# Helix recognition by a minibinder against a KfrA domain protein

The target was a KfrA N-terminal DNA-binding domain-containing protein from Pseudomonadota. Its binding site ran along a helical stretch where exposed aliphatic side chains lay between charged ones.

Target sequence: MSPKVQVDQYFAALERLKARGEPISNDAVALEAGRGRGSIKKSRPAHAELIAAIDNAMTEQQETRVAVNPVPGLKSDIEELKRRLDQSLDREVALLHELYDLRAKVNQLSEENRQLKIGRLVPVK

Starting binder, 86 residues: SYYEDMKEIFEELKEIANKIANAILEFKSALKNTSDKLRKADFRYLIRGNKKSLRELKAYFLNVMKKTAFKKDSEQFLKDVEKEIA

This is the structural model for those sequences.
Amino acid sequence: MSPKVQVDQYFAALERLKARGEPISNDAVALEAGRGRGSIKKSRPAHAELIAAIDNAMTEQQETRVAVNPVPGLKSDIEELKRRLDQSLDREVALLHELYDLRAKVNQLSEENRQLKIGRLVPVK
Amino acid sequence: SYYEDMKEIFEELKEIANKIANAILEFKSALKNTSDKLRKADFRYLIRGNKKSLRELKAYFLNVMKKTAFKKDSEQFLKDVEKEIA
């Protein structure tokens, strides 16, 4: 007769169904607990927490079934990562070449500036 | 099979990581073989950028491991990746 013991038995049954991956419903939990179909009732306040837990487990089980095969999405992600990597490495090489060219120009301008200063400091007689 | 497909996915992720790691090694070799201070700074910059990319890939790899519960041979690869981004 203890409602707490009865509800605990239903929670244990729910956990057994989850562990085995079997379909979850109020009737499935009732049968797993050794009780009849319909023994879990919305009209009983003592069953409210149990029914919410069963509803949550049903929702999680359905979401898992929808996400059955992650492989195509992962292959698409990998193709995009490969594209981005190739583009990034190409840009790194291009950046390095641009920096070399710019530095050569800076070195050239620095030498021209030095020569102009020497010409101004050394008078021609 | 699902297992074979997941194994292929992780091998491709490892291949991507290896390309980044090889770029880091090439830039480190260039850094060691140049005496020009500005070129050294360029190579250090490129090494930092590639280490950042490798950290992001590691985060993605860990997320995929979590989502798929696939853990085979992943611990040594992650250890190798951590060495490169240190």

All structures and binding changes described here were computed, not measured in the laboratory.

Target residues V71, L74, I78, L81, L85, L89 and L96 formed a hydrophobic stripe, bordered by K75, D77, K82, D86, E92 and R103. The binder laid its first two helices along this surface. Each design was made from, and compared with, the best one up to that point, called the baseline.

## E12→D/F43→L/L46→P/N50→R

In the starting binder, E12 touched target I78 and formed a salt bridge with K82. On helix 2, F43 and L46 met target L96, while L46 also touched E92 and N50 hydrogen-bonded to it. The four substitutions produced looser predicted binding, with no reliable placement on the target. Proline probably disturbed helix 2, although its effect was not isolated.

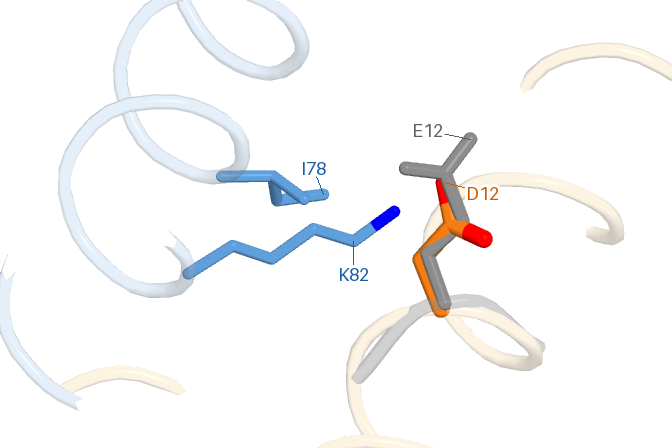
E12→D beside target I78 and K82, with the old side chain gray, the new one orange and target residues blue. The close-ups each come from a single predicted structure, whose polar contacts are dashed; a bond that most other predictions lack is treated as absent in the text.

## E12→S/Y60→I/K72→E/I85→T

Binder E12 paired with target K82, and Y60 lay against target L81 and hydrogen-bonded to D77. K72 and I85, on binder helix 3, made no lasting contact. Following these substitutions, the binder was predicted to bind more tightly, and all four entered the baseline.

S12 still touched target I78 and I60 touched D77, but the binder shifted. Salt bridges to target D86 and R103 disappeared, while binder E26 reached E92 and F27 reached S88. The gain could not be assigned to any one change.

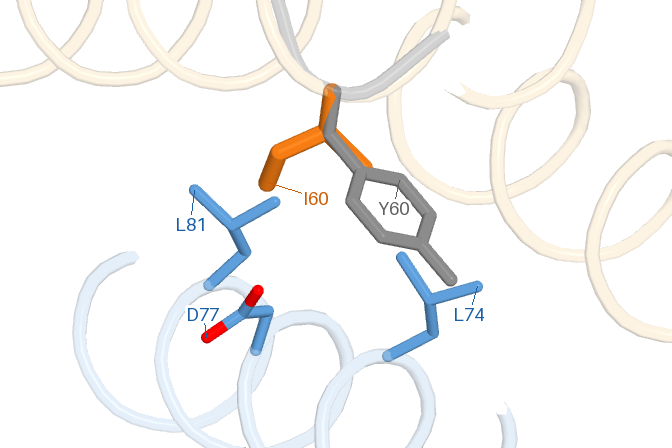
Y60→I near target L74, D77 and L81.

## D5→N/I16→Y/F27→V/L57→M

Binder D5 rested on target V71, I16 on K82 and L57 on L81, while F27 spanned S88, L89 and E92. Replacing all four made the binder much worse in the prediction and left its position uncertain. Tyrosine may have crowded the middle of the interface while valine covered less surface than phenylalanine.

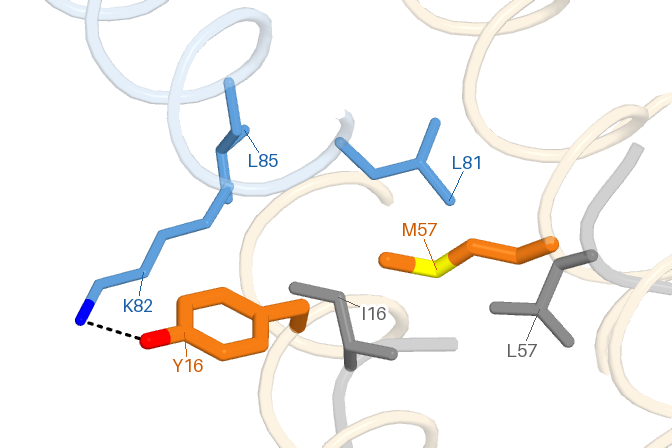
I16→Y/L57→M with target L81, K82 and L85.

## D5→L/F43→M/I60→K/K67→E

Here binder D5 contacted target V71, F43 contacted L95 and I60 contacted D77, while the loop residue K67 grazed P70. Relative to the baseline, predicted affinity was sharply lowered, and no dependable complex emerged. Lysine at position 60 might have paired with target D77, but it may also have brought charge too near the hydrophobic stripe.

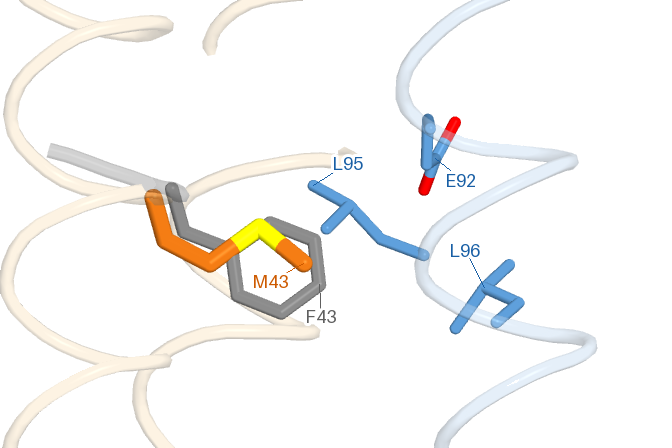
F43→M near target E92, L95 and L96.

## D42→V

D42, on binder helix 2, lay against target L95. Valine at this position produced far looser modelled binding than the baseline, without a trustworthy arrangement of the chains. The leucine contact did not explain the loss. Valine's modest helix propensity or the removal of a negative charge could have contributed.

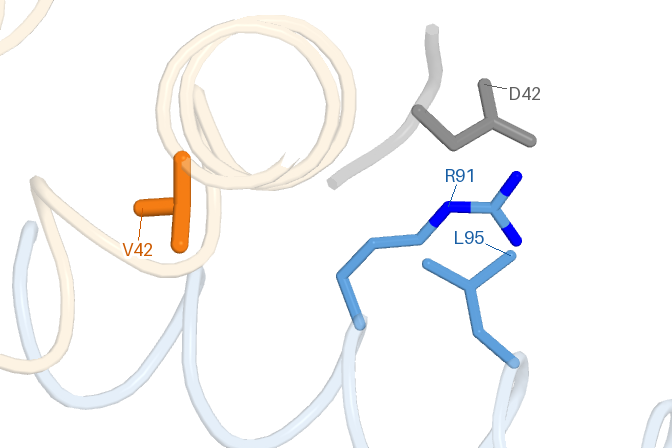
D42→V beside target R91 and L95.

## E26→H

Binder E26 pressed against target E92, bringing two negative charges together. After the change to histidine, the binder was expected to bind about as tightly as the baseline, which was retained. H26 hydrogen-bonded to target E92, but binder L46 lost its contact with that residue, so the two effects may have cancelled.

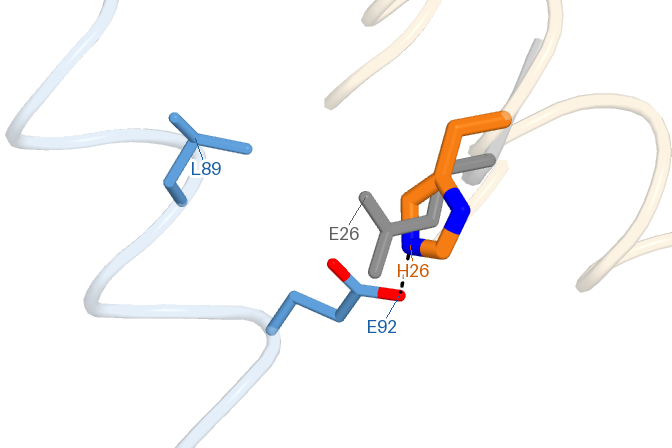
E26→H with target L89 and E92.

## I9→R/I20→K/A23→L/E26→G

Along binder helix 1, I9 nestled among target V71, L74, K75 and I78. I20 met target L85, A23 brushed L85 and L89, and E26 adjoined E92. These substitutions made predicted binding much worse, and the new contacts could not be established. Two positive charges facing the hydrophobic stripe were a plausible cause, and glycine may also have weakened the helix.

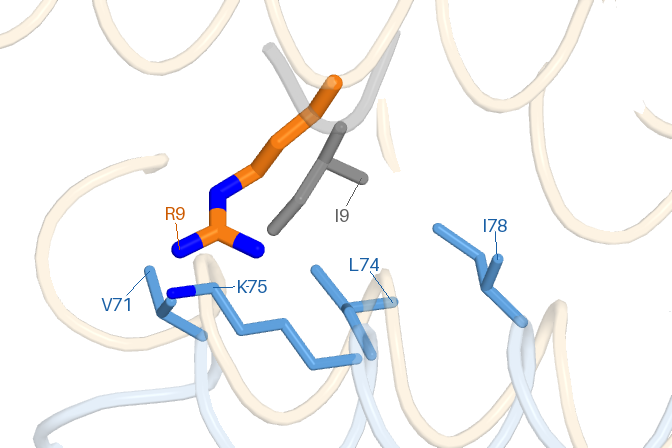
I9→R among target V71, L74, K75 and I78.

## I9→V/A23→W/N50→E/E56→Q

Binder I9 occupied the cluster around target L74 and I78, and A23 lay at the edge of L85 and L89. N50 hydrogen-bonded to target S88, and E56 formed a salt bridge with R84. With all four replaced, computed affinity fell steeply and the binding geometry was unresolved. Tryptophan may have been too large for alanine's space, and both polar partnerships were altered as well.

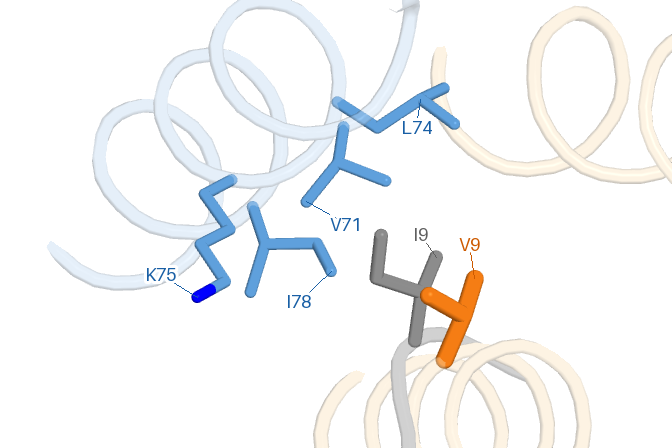
I9→V with target V71, L74, K75 and I78.

## Y2→I

Near the binder's amino terminus, Y2 covered target P70 and V71. Isoleucine produced roughly equivalent predicted binding and was not carried forward. I2 made only a glancing contact with target N69, suggesting that the aromatic ring at this end contributed little.

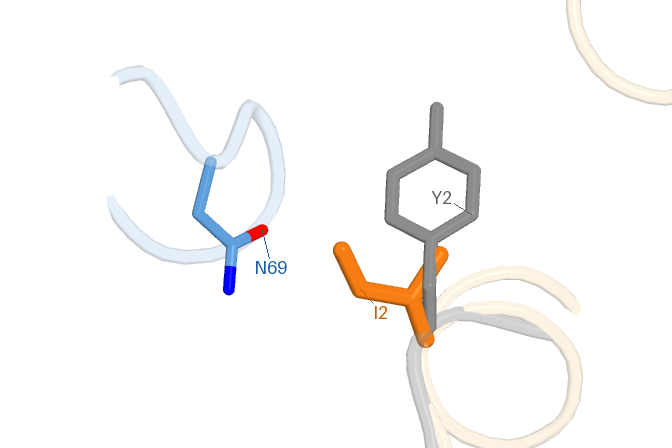
Y2→I beside target N69.

## I16→Y/I20→V/I60→Y/V64→W

Binder I16 and I20 met target K82 and L85, while I60 and V64 met D77 and L74. Following these substitutions, the binder was predicted to bind far less tightly and could not be placed with confidence. Three new aromatic rings may together have overfilled the interface, though any one of them might have been tolerated.

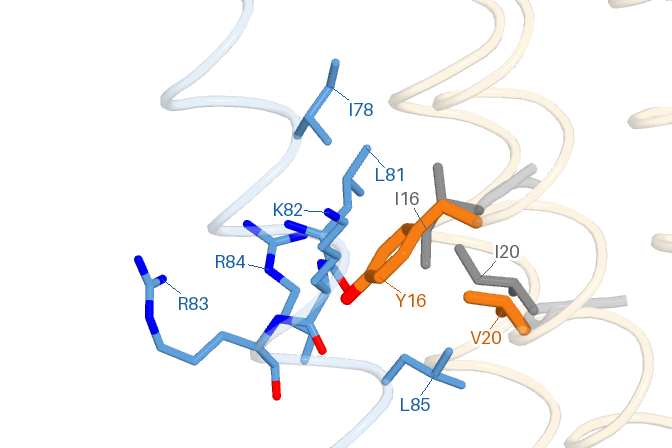
I16→Y/I20→V near target I78, L81, K82 and L85.

## L46→N/I60→E

On binder helix 2, L46 lay across target S88, R91 and E92, and I60 touched D77. The pair of substitutions made modelled binding much worse, leaving no well-defined complex. Asparagine offered less nonpolar surface, and glutamate would probably have been repelled by target D77.

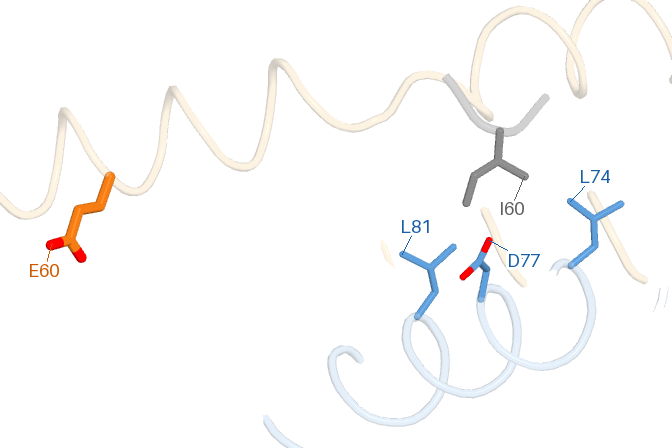
I60→E near target L74, D77 and L81.

## S12→E/I60→Y

Binder S12 touched target I78 and I60 touched D77, and this design returned both to their starting identities. Relative to the baseline, predicted affinity was raised, and both substitutions were kept.

The binder shifted again. Y60 settled against target L81, and E12 touched I78 and paired with K82 despite the nearby negative charge of E79. Further salt bridges joined binder D5 and E8 to target K75, and binder E15 to K82, while binder E26 left target E92. Better charge matching was a likely contributor. Only K72→E/I85→T now distinguished the binder from the start, and direct contacts did not explain that pair's apparent benefit.

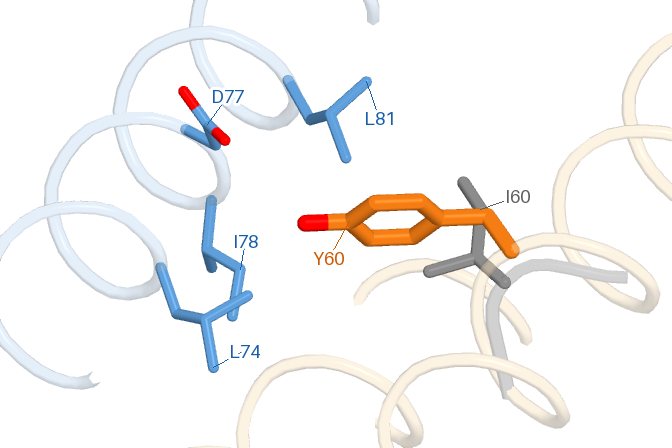
I60→Y with target L74, D77, I78 and L81.

## E12→S/L38→E

Binder E12 held its salt bridge with target K82, and L38 leaned on R103. Exchanging them for serine and glutamate produced about the same computed binding, so the baseline stood. S12 hydrogen-bonded to target K82, and E38 formed a salt bridge with R103. One ion pair may have compensated for the other.

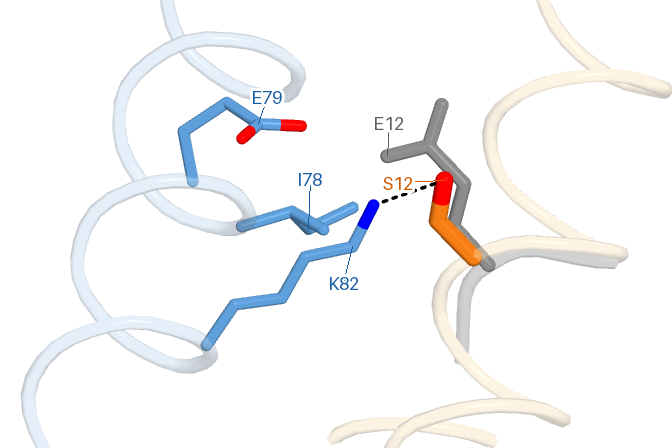
E12→S beside target I78, E79 and K82.

## K83→E

K83 sat on binder helix 3 and had no persistent contact with the target. Following its charge reversal, the binder was predicted to bind much less tightly, in an uncertain orientation. Interface contacts offered no explanation, though an effect on the binder's own fold or overall charge was possible.

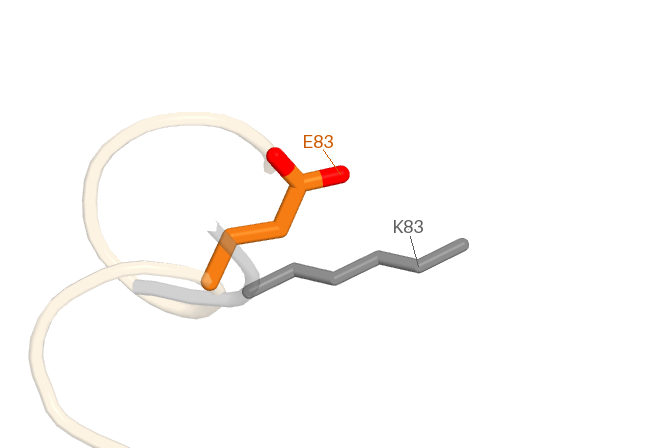
K83→E, with no target residue near enough to be drawn.

## L38→F/F43→Q

Binder L38 lay along target R103, and F43 rested against L96. The two substitutions made the binder far worse by prediction, and no reliable contacts could be read. Glutamine may have left target L96 poorly covered, or the rigid ring at position 38 may have fitted badly beside the arginine.

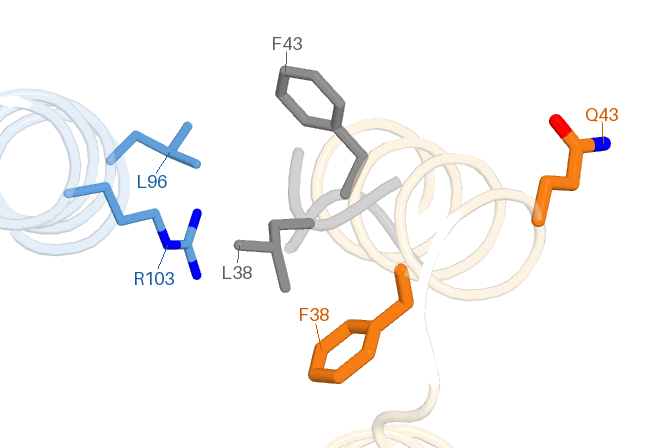
L38→F/F43→Q with target L96 and R103.

## E8→R

E8, on binder helix 1, formed a salt bridge with target K75. With arginine in its place, expected affinity was greatly lowered and the binder's position became doubtful. The simplest inference was that attraction to the lysine had turned into repulsion.

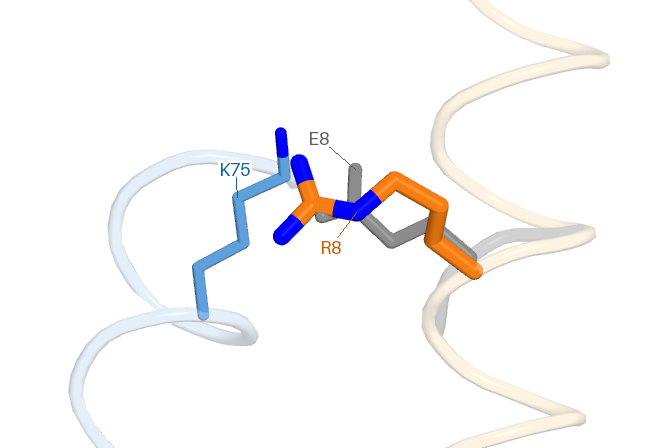
E8→R beside target K75.

## F27→K

The ring of binder F27 lay against target E92. Lysine at this position produced tighter predicted binding and became part of the baseline. K27 formed a salt bridge with E92. Because this substitution came alone, the gain belonged to it, probably because an ammonium group suited the carboxylate better than a nonpolar ring did.

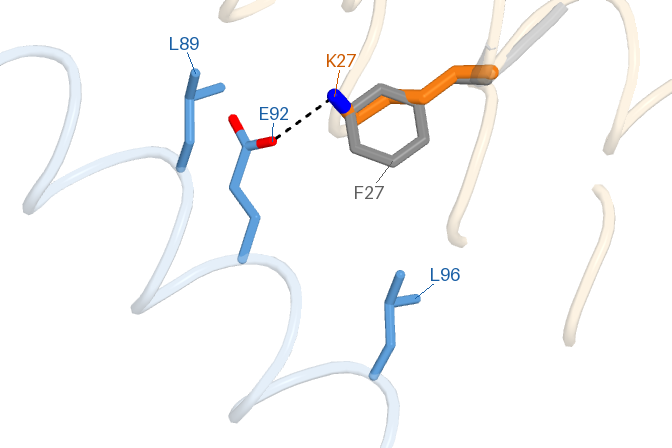
F27→K near target L89, E92 and L96.

## E8→D/R39→L

Binder E8 paired with target K75. R39 touched target L96 and hydrogen-bonded to its backbone, although it also lay near the positive R103. Following both substitutions, the binder was predicted to bind less tightly, and neither was kept.

D8 made no stable contact, L39 only skimmed target L96 and R103, and binder K19 lost touch with L89. Aspartate was probably too short to reach K75, and leucine's side chain could not supply the hydrogen bond. Their separate costs remained unknown.

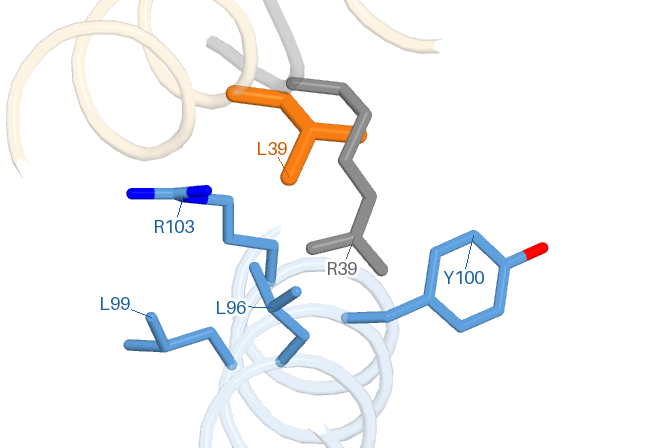
R39→L with target L96, L99, Y100 and R103.

## The resulting binder

The best design carried F27→K/K72→E/I85→T. It was predicted to bind far better than the starting binder, with a confidently modelled interface.

Final sequence: SYYEDMKEIFEELKEIANKIANAILEKKSALKNTSDKLRKADFRYLIRGNKKSLRELKAYFLNVMKKTAFKEDSEQFLKDVEKETA

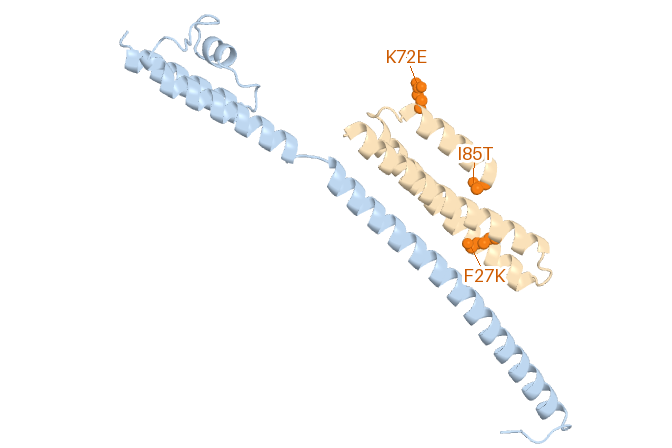
The whole final complex, with the target pale blue, the binder pale orange and side chains that differ from the start as orange spheres.

## What the target wanted from a binder

The predictions favored a continuous nonpolar face against the target's stripe. Binder M6, I9 and V64 covered target L74, I9 and L13 covered I78, Y60 met L81, I16 met K82, I20 met L85, and L46 met L96. Designs that put charged, polar or much larger side chains into this face generally fared poorly, although those substitutions always came in groups.

Along the borders, the predictions favored complementary charges with enough reach. Acidic binder residues D5 and E8 faced target K75, E12 faced K82, and D42 faced R103. Binder K19 and K27 answered target D86 and E92, while N50 and R39 supplied hydrogen bonds. Single substitutions gave the clearest support for glutamate over arginine at 8, lysine over phenylalanine at 27, and aspartate over valine at 42. Positions 2 and 26 each tolerated a replacement.

The predictions argued against a positive charge opposite target K75 and, less directly, against proline or glycine within the binding helices. They also favored retaining binder K83, which showed that a position away from the interface was not necessarily free to vary.